Q: The target is a cupin domain protein from Methanomicrobiales: MKITRLFTGSDDRSHFEDIEIPFEPREAFGFFTIPEPAKAVFFRENPPGYVYPWHTVVCREYVVVIDGEAEIEAGSGEKRTFKKGDVLLAEDLTGQGHRTRVLGKKVWRQLFVTLP

The starting binder is a nanobody: QLQLVETGGGLVKPGGSLRLSCVVSGFTFSDPIMAWVRQAPGKELEWVSSINPKTGDAVYEDSVKGRFTISTDNAKNTLYLQMSSLKPEDTAVYYCAREDQHGGAPPRIHWGQGTQVTVSS

Co-folded model of the target and the binder:
Amino acid sequence: MKITRLFTGSDDRSHFEDIEIPFEPREAFGFFTIPEPAKAVFFRENPPGYVYPWHTVVCREYVVVIDGEAEIEAGSGEKRTFKKGDVLLAEDLTGQGHRTRVLGKKVWRQLFVTLP
Amino acid sequence: QLQLVETGGGLVKPGGSLRLSCVVSGFTFSDPIMAWVRQAPGKELEWVSSINPKTGDAVYEDSVKGRFTISTDNAKNTLYLQMSSLKPEDTAVYYCAREDQHGGAPPRIHWGQGTQVTVSS
Repeated sequence: MKITRLFTGSDDRSHFEDIEIPFEPREAFGFFTIPEPAKAVFFRENPPGYVYPWHTVVCREYVVVIDGEAEIEAGSGEKRTFKKGDVLLAEDLTGQGHRTRVLGKKVWRQLFVTLP
Repeated sequence: QLQLVETGGGLVKPGGSLRLSCVVSGFTFSDPIMAWVRQAPGKELEWVSSINPKTGDAVYEDSVKGRFTISTDNAKNTLYLQMSSLKPEDTAVYYCAREDQHGGAPPRIHWGQGTQVTVSS
């Protein structure tokens, strides 16, 4: 499963990278990823036109896009658009962090899974 | 406990200026995002502007860009909104809001009581 990782580089700027989470076969039971410990699950919505200023994350977290669309700018200057079905692993705990701008006319709806 | 108190609202003529203040007291562990949110009569809450006090990065809703400036004085735990070139459509109750970042729980949002801004001839 391909997802986007957001992390702080040695330049104190955040960067995007594409990573793959492998599925492992479970015989007649299908395919499973390796379980990860998690702290909390919650949902968030942001209205159209909302801008979240430059910030870091407080803890490592998965962000799963449920609906809507947003642009995230990394400290590197790279911008990526996230929409329904996209998964972000946000790990920019230090440095410049990232900036998020809600696009379009839909509510930006997200599921957060915070990690240890 | 965390408290937010707004001041600086009032009646001004179109084209005039006001500075809103929000004094924050109490303690929290999270690095906050501070915001101004307004509600015009009979309308829903509208996000106006946000700032990260740690970095100074400020963002604005399109209709206030170039007219409003959000800022903080961290030594005084105070958030400001400098409003200029005011228009009748800026008439609203203005609320100070603080979004604490989560660390394993949903982020809490703390609200002030609001201050009235009226722009009228």

How does it sit on the target?

A: The structures are computed, and the outcomes describe predicted interface quality, unsupported by experiment. Numbering runs sequentially along each chain, with no antibody scheme.

The binder's I33, W47, S50 and V59 gather around the target's Y50–P53 loop segment. Its N52 and D57 hydrogen-bond to the backbone of target W54. Salt bridges join binder D57 to target R99 and binder E99 to target R44, while CDR3's P106 and P107 rest against target F42.

Q: What does E99M do in CDR3?

A: It underperforms the start in silico. Methionine cannot make glutamate's salt bridge to target R44, which may be why no reliable binding pose emerges.

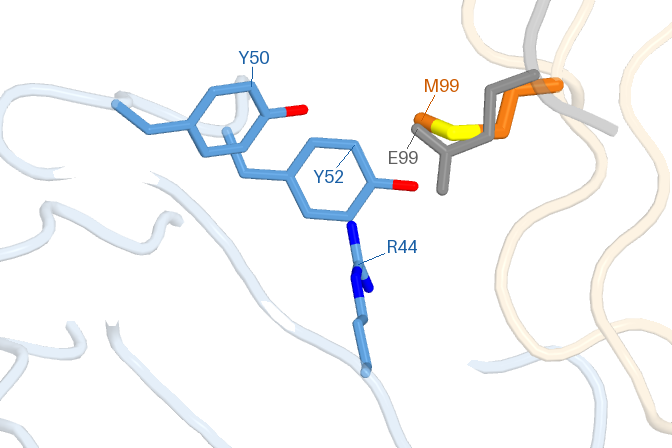
E99M beside target R44, Y50 and Y52, with the old side chain gray, the new one orange and target residues blue. Each close-up shows one of several predicted models, with close polar atoms joined by dashes; the text goes by what most predictions agree on, which may be fewer bonds.

Q: And I33M, in CDR1?

A: This replacement also underperforms in silico. Isoleucine lies against target Y52 and P53, whereas methionine leaves the binder's placement uncertain. A compact, branched side chain may fit better.

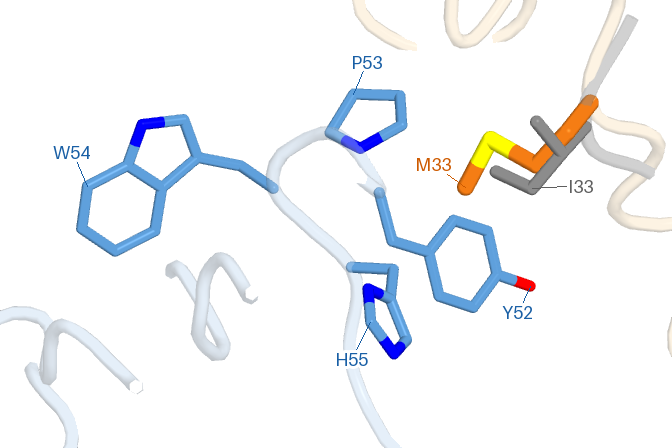
I33M with target Y52, P53, W54 and H55.

Q: How does N52D fare in CDR2?

A: The start outperforms it in silico, and the variant has no dependable pose. Asparagine bonds to the backbone of target W54. Aspartate has a similar shape but is charged and cannot donate a hydrogen bond, a plausible cause.

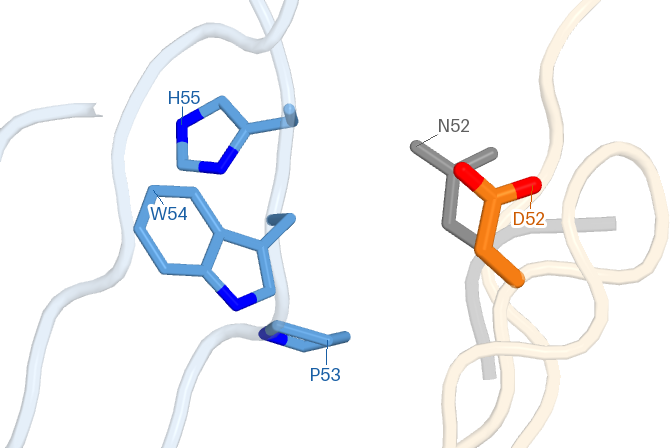
N52D with target P53, W54 and H55.

Q: What about P107G, in CDR3?

A: In silico, it underperforms. Glycine removes the ring that meets target F42 and may loosen the loop, though the modelled complex is too uncertain to tell.

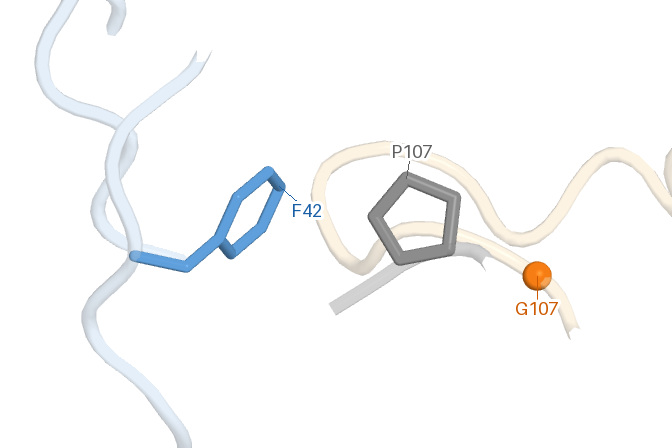
P107G with target F42.

Q: What comes of T55N, in CDR2?

A: It outperforms the start by a wide margin in silico and becomes the current lead. Threonine only grazes target W54, while asparagine hydrogen-bonds to its backbone. The amide's longer reach probably gives the binder another hold on this loop.

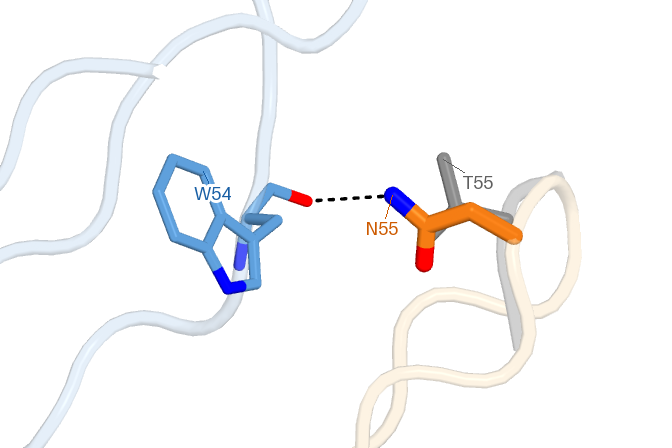
T55N with target W54.

Q: With that in place, what does I33F do?

A: It underperforms badly in silico. Isoleucine's fit against target Y52 and P53 gives way to an unresolved pose. As with methionine, the longer side chain may not fit the space.

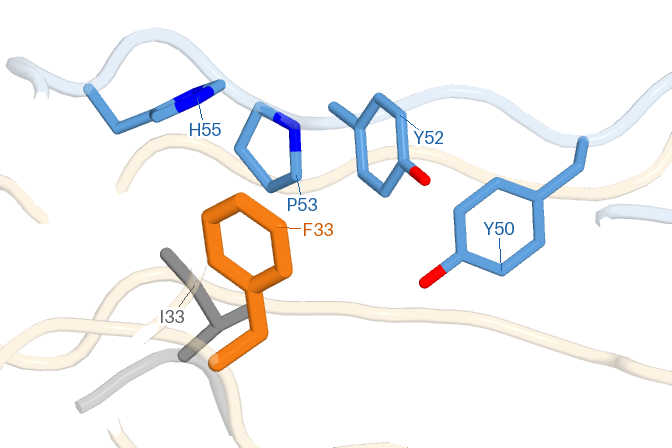
I33F with target Y50, Y52, P53 and H55.

Q: How does P107L compare?

A: The current lead outperforms it in silico. In this lead, proline only brushes target R44, and leucine does the same, so the contacts leave the drop unexplained.

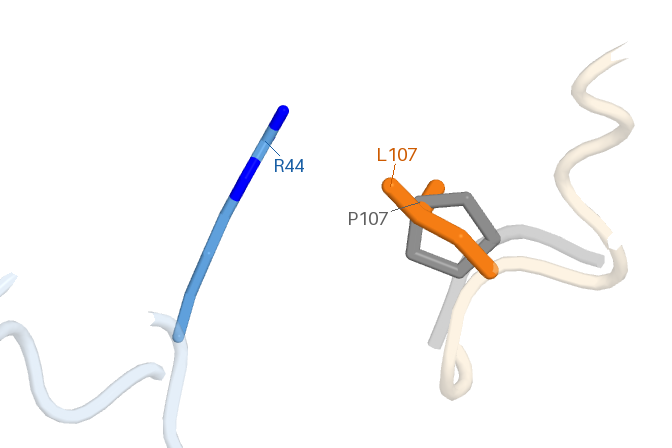
P107L with target R44.

Q: And P107I?

A: That step underperforms in silico too. Proline's light touch on target R44 goes, and isoleucine finds no consistent partner. Proline's value may lie in shaping CDR3.

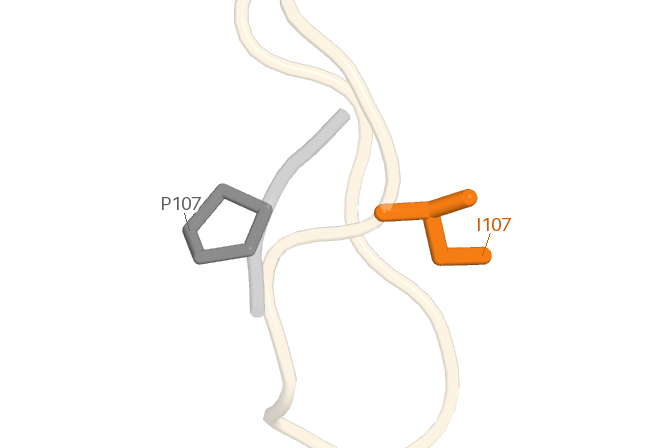
P107I, with the old binder laid onto the new pose and no target residue near enough to draw.

Q: What happens with G103A, in CDR3?

A: It outperforms the current lead in silico and is carried forward. Both residues merely skim target K39, V58 and C59, so contacts do not explain the gain. Alanine may steady the loop by restricting its backbone.

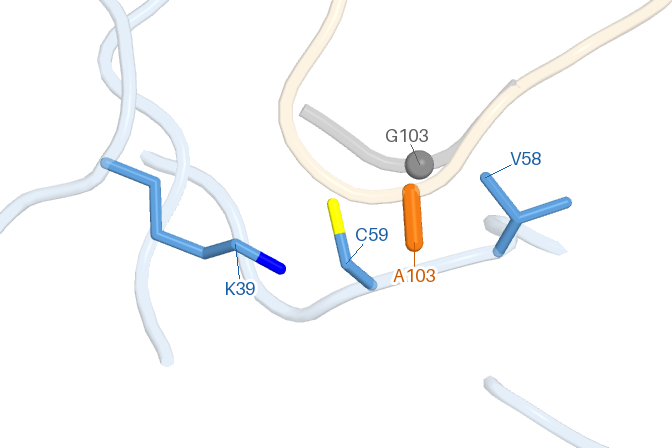
G103A with target K39, V58 and C59.

Q: What does E99Y give?

A: A design that underperforms in silico. In the current lead, glutamate forms a salt bridge with target R44 and a hydrogen bond with target Y52. Tyrosine hydrogen-bonds to that arginine and leans on Y52, but lacks the charge. Together with E99M, this suggests the charge matters.

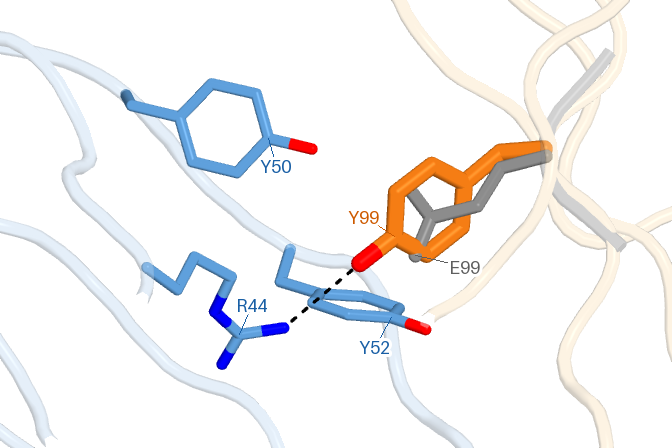
E99Y with target R44, Y50 and Y52.

Q: How about S50R, in CDR2?

A: It underperforms heavily in silico, with no trustworthy pose. The small serine sits against target P53, where there is probably no room for arginine.

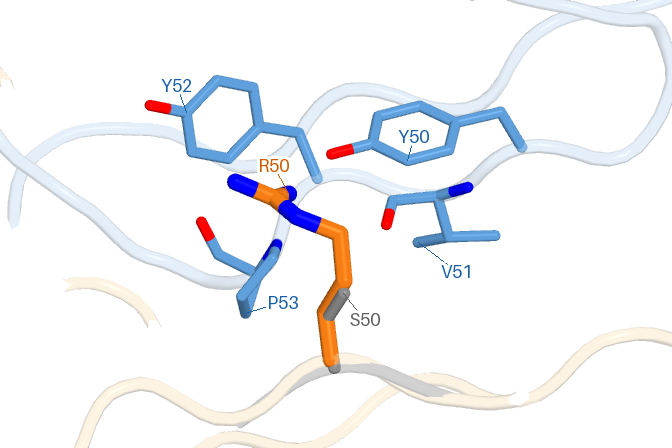
S50R laid onto the earlier design's pose, with target Y50, V51, Y52 and P53.

Q: Where does N52Q land?

A: It underperforms the current lead in silico. Glutamine keeps asparagine's contact with target P53 but loses the bond to the backbone of target W54. The extra methylene likely puts the amide out of position.

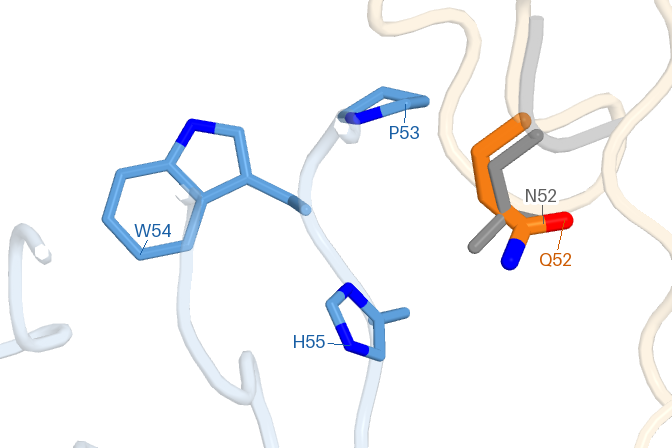
N52Q with target P53, W54 and H55.

Q: And D57L, also in CDR2?

A: The current lead far outperforms it in silico. Aspartate nestles against target P53 and W54, bonds to the latter's backbone and pairs with target R99. Leucine's side chain can make neither polar interaction, which may explain why no convincing pose appears.

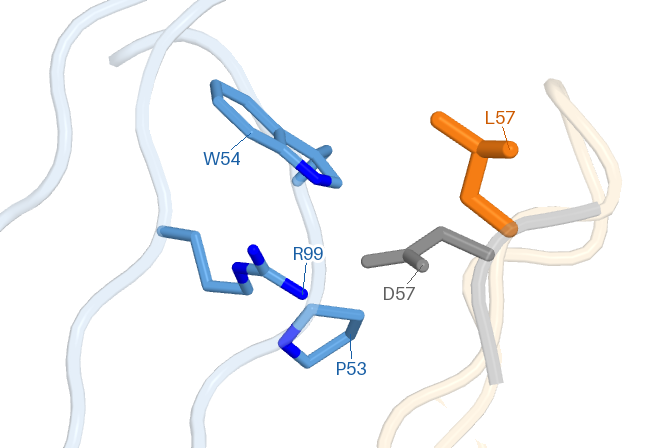
D57L with target P53, W54 and R99.

Q: What is the effect of S50T?

A: It underperforms sharply in silico. Threonine meets target P53 just as serine does, and binder E99 even gains packing against target Y52, so the contacts do not account for the loss. Taken with S50R, it hints that even one added methyl is too much here.

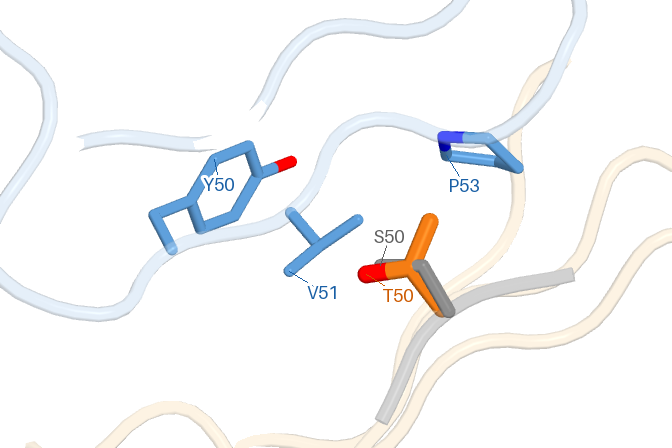
S50T with target Y50, V51 and P53.

Q: How does H102I do, in CDR3?

A: In silico it outperforms the current lead and takes its place. Histidine and isoleucine both make only glancing contact with target V58. A nonpolar neighbor may suit that valine, but no new contact shows it.

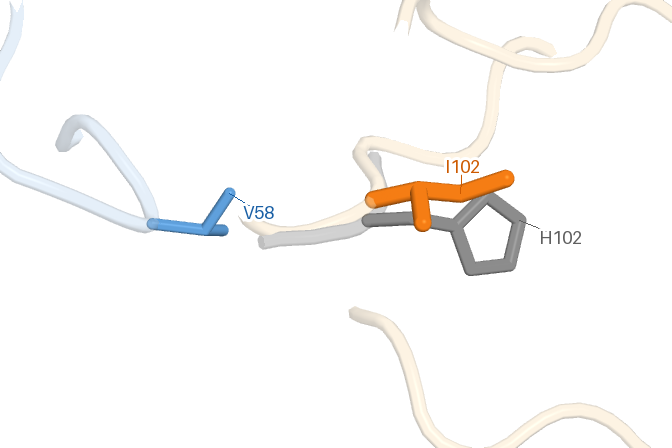
H102I with target V58.

Q: What follows from P107E?

A: This step underperforms greatly in silico. Proline, which lies against target F42 in this lead, gives way to a glutamate that forms a salt bridge with target R44. Meanwhile binder N52 loses its packing against target P53, and binder E99 its hydrogen bond to target Y52. The new pairing seems to come at the cost of the wider fit.

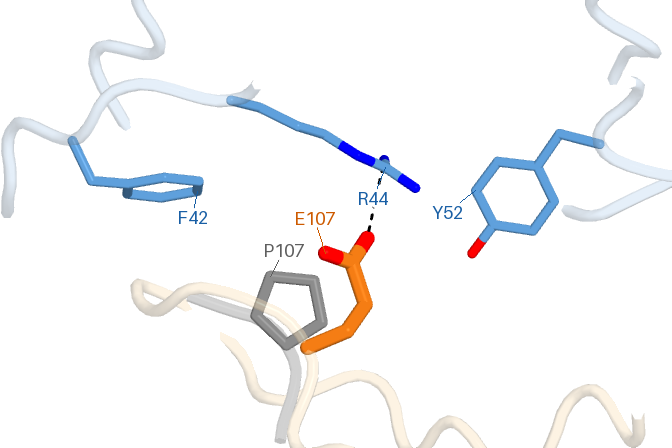
P107E with target F42, R44 and Y52.

Q: What about G104Y, in CDR3?

A: It outperforms in silico and is kept. Glycine hardly reaches target A40, C59 and T114, whereas tyrosine settles against target K39 and C59. The ring's broad surface apparently outweighs two lost contacts, binder W47 with target G49 and binder P107 with target F42.

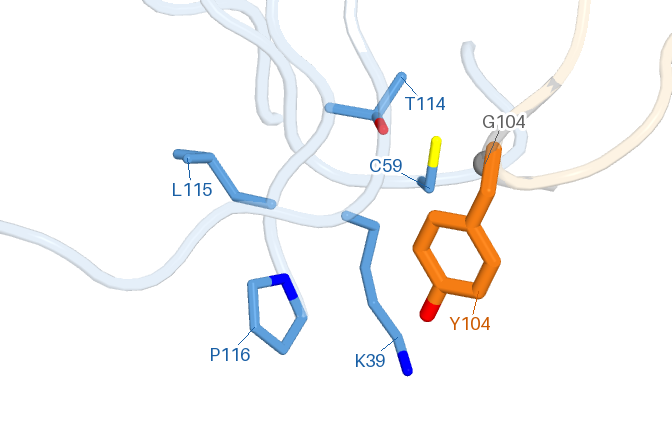
G104Y with target K39, C59, T114, L115 and P116.

Q: And the binder's V59Y, in CDR2?

A: The replacement underperforms in silico. Tyrosine retains valine's contacts with target V51 and P53, and adds packing and a hydrogen bond with target R99. Binder W47 also regains target G49, and binder S50 bonds to the backbone of target V51. However, binder N55 loses its bond to target W54, and binder D57 its salt bridge to target R99. Those two links may be worth more than all the additions.

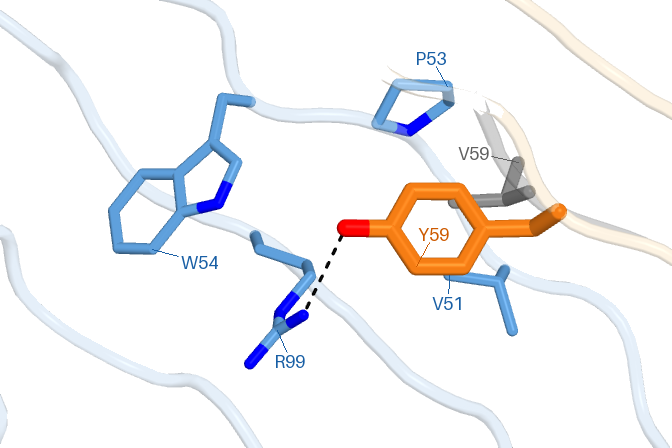
V59Y with target V51, P53, W54 and R99.

Q: Which design ranks highest overall?

A: T55N/H102I/G103A/G104Y, which far outperforms the start in silico and has a confidently predicted interface. Its sequence is: QLQLVETGGGLVKPGGSLRLSCVVSGFTFSDPIMAWVRQAPGKELEWVSSINPKNGDAVYEDSVKGRFTISTDNAKNTLYLQMSSLKPEDTAVYYCAREDQIAYAPPRIHWGQGTQVTVSS

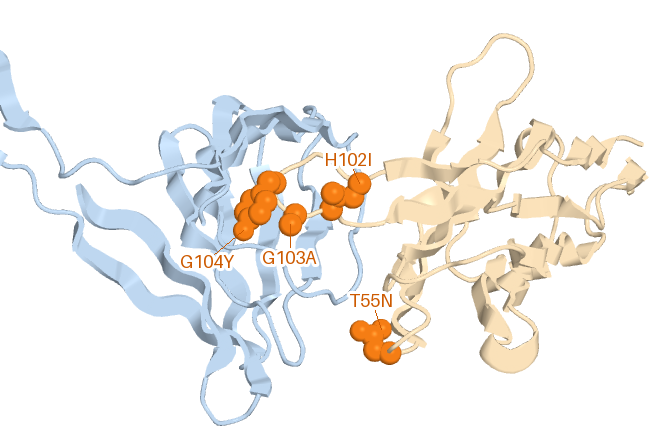
The whole final complex, with the target pale blue, the binder pale orange and side chains that differ from the start as orange spheres.

Q: What does this target want from a binder?

A: The predictions favor a close, polar grip on the target's Y50–W54 loop segment. Binder N52, N55 and D57 bond to its backbone, while I33, W47, a small S50 and a compact V59 fit around it. Acidic side chains at binder positions 57 and 99 pair with target R99 and R44, respectively.

In CDR3, they favor tyrosine at 104 against target K39 and C59, along with isoleucine at 102, alanine at 103 and proline at 107, whose roles are less clear. Binder Q101 bonds to the backbone of target T56 and meets target V58, and binder P106 covers target F42.

They disfavor larger side chains at binder positions 33, 50 and 59, a longer or charged residue at 52, and removing either acid or the proline at 107. An added contact is best judged alongside whatever it displaces.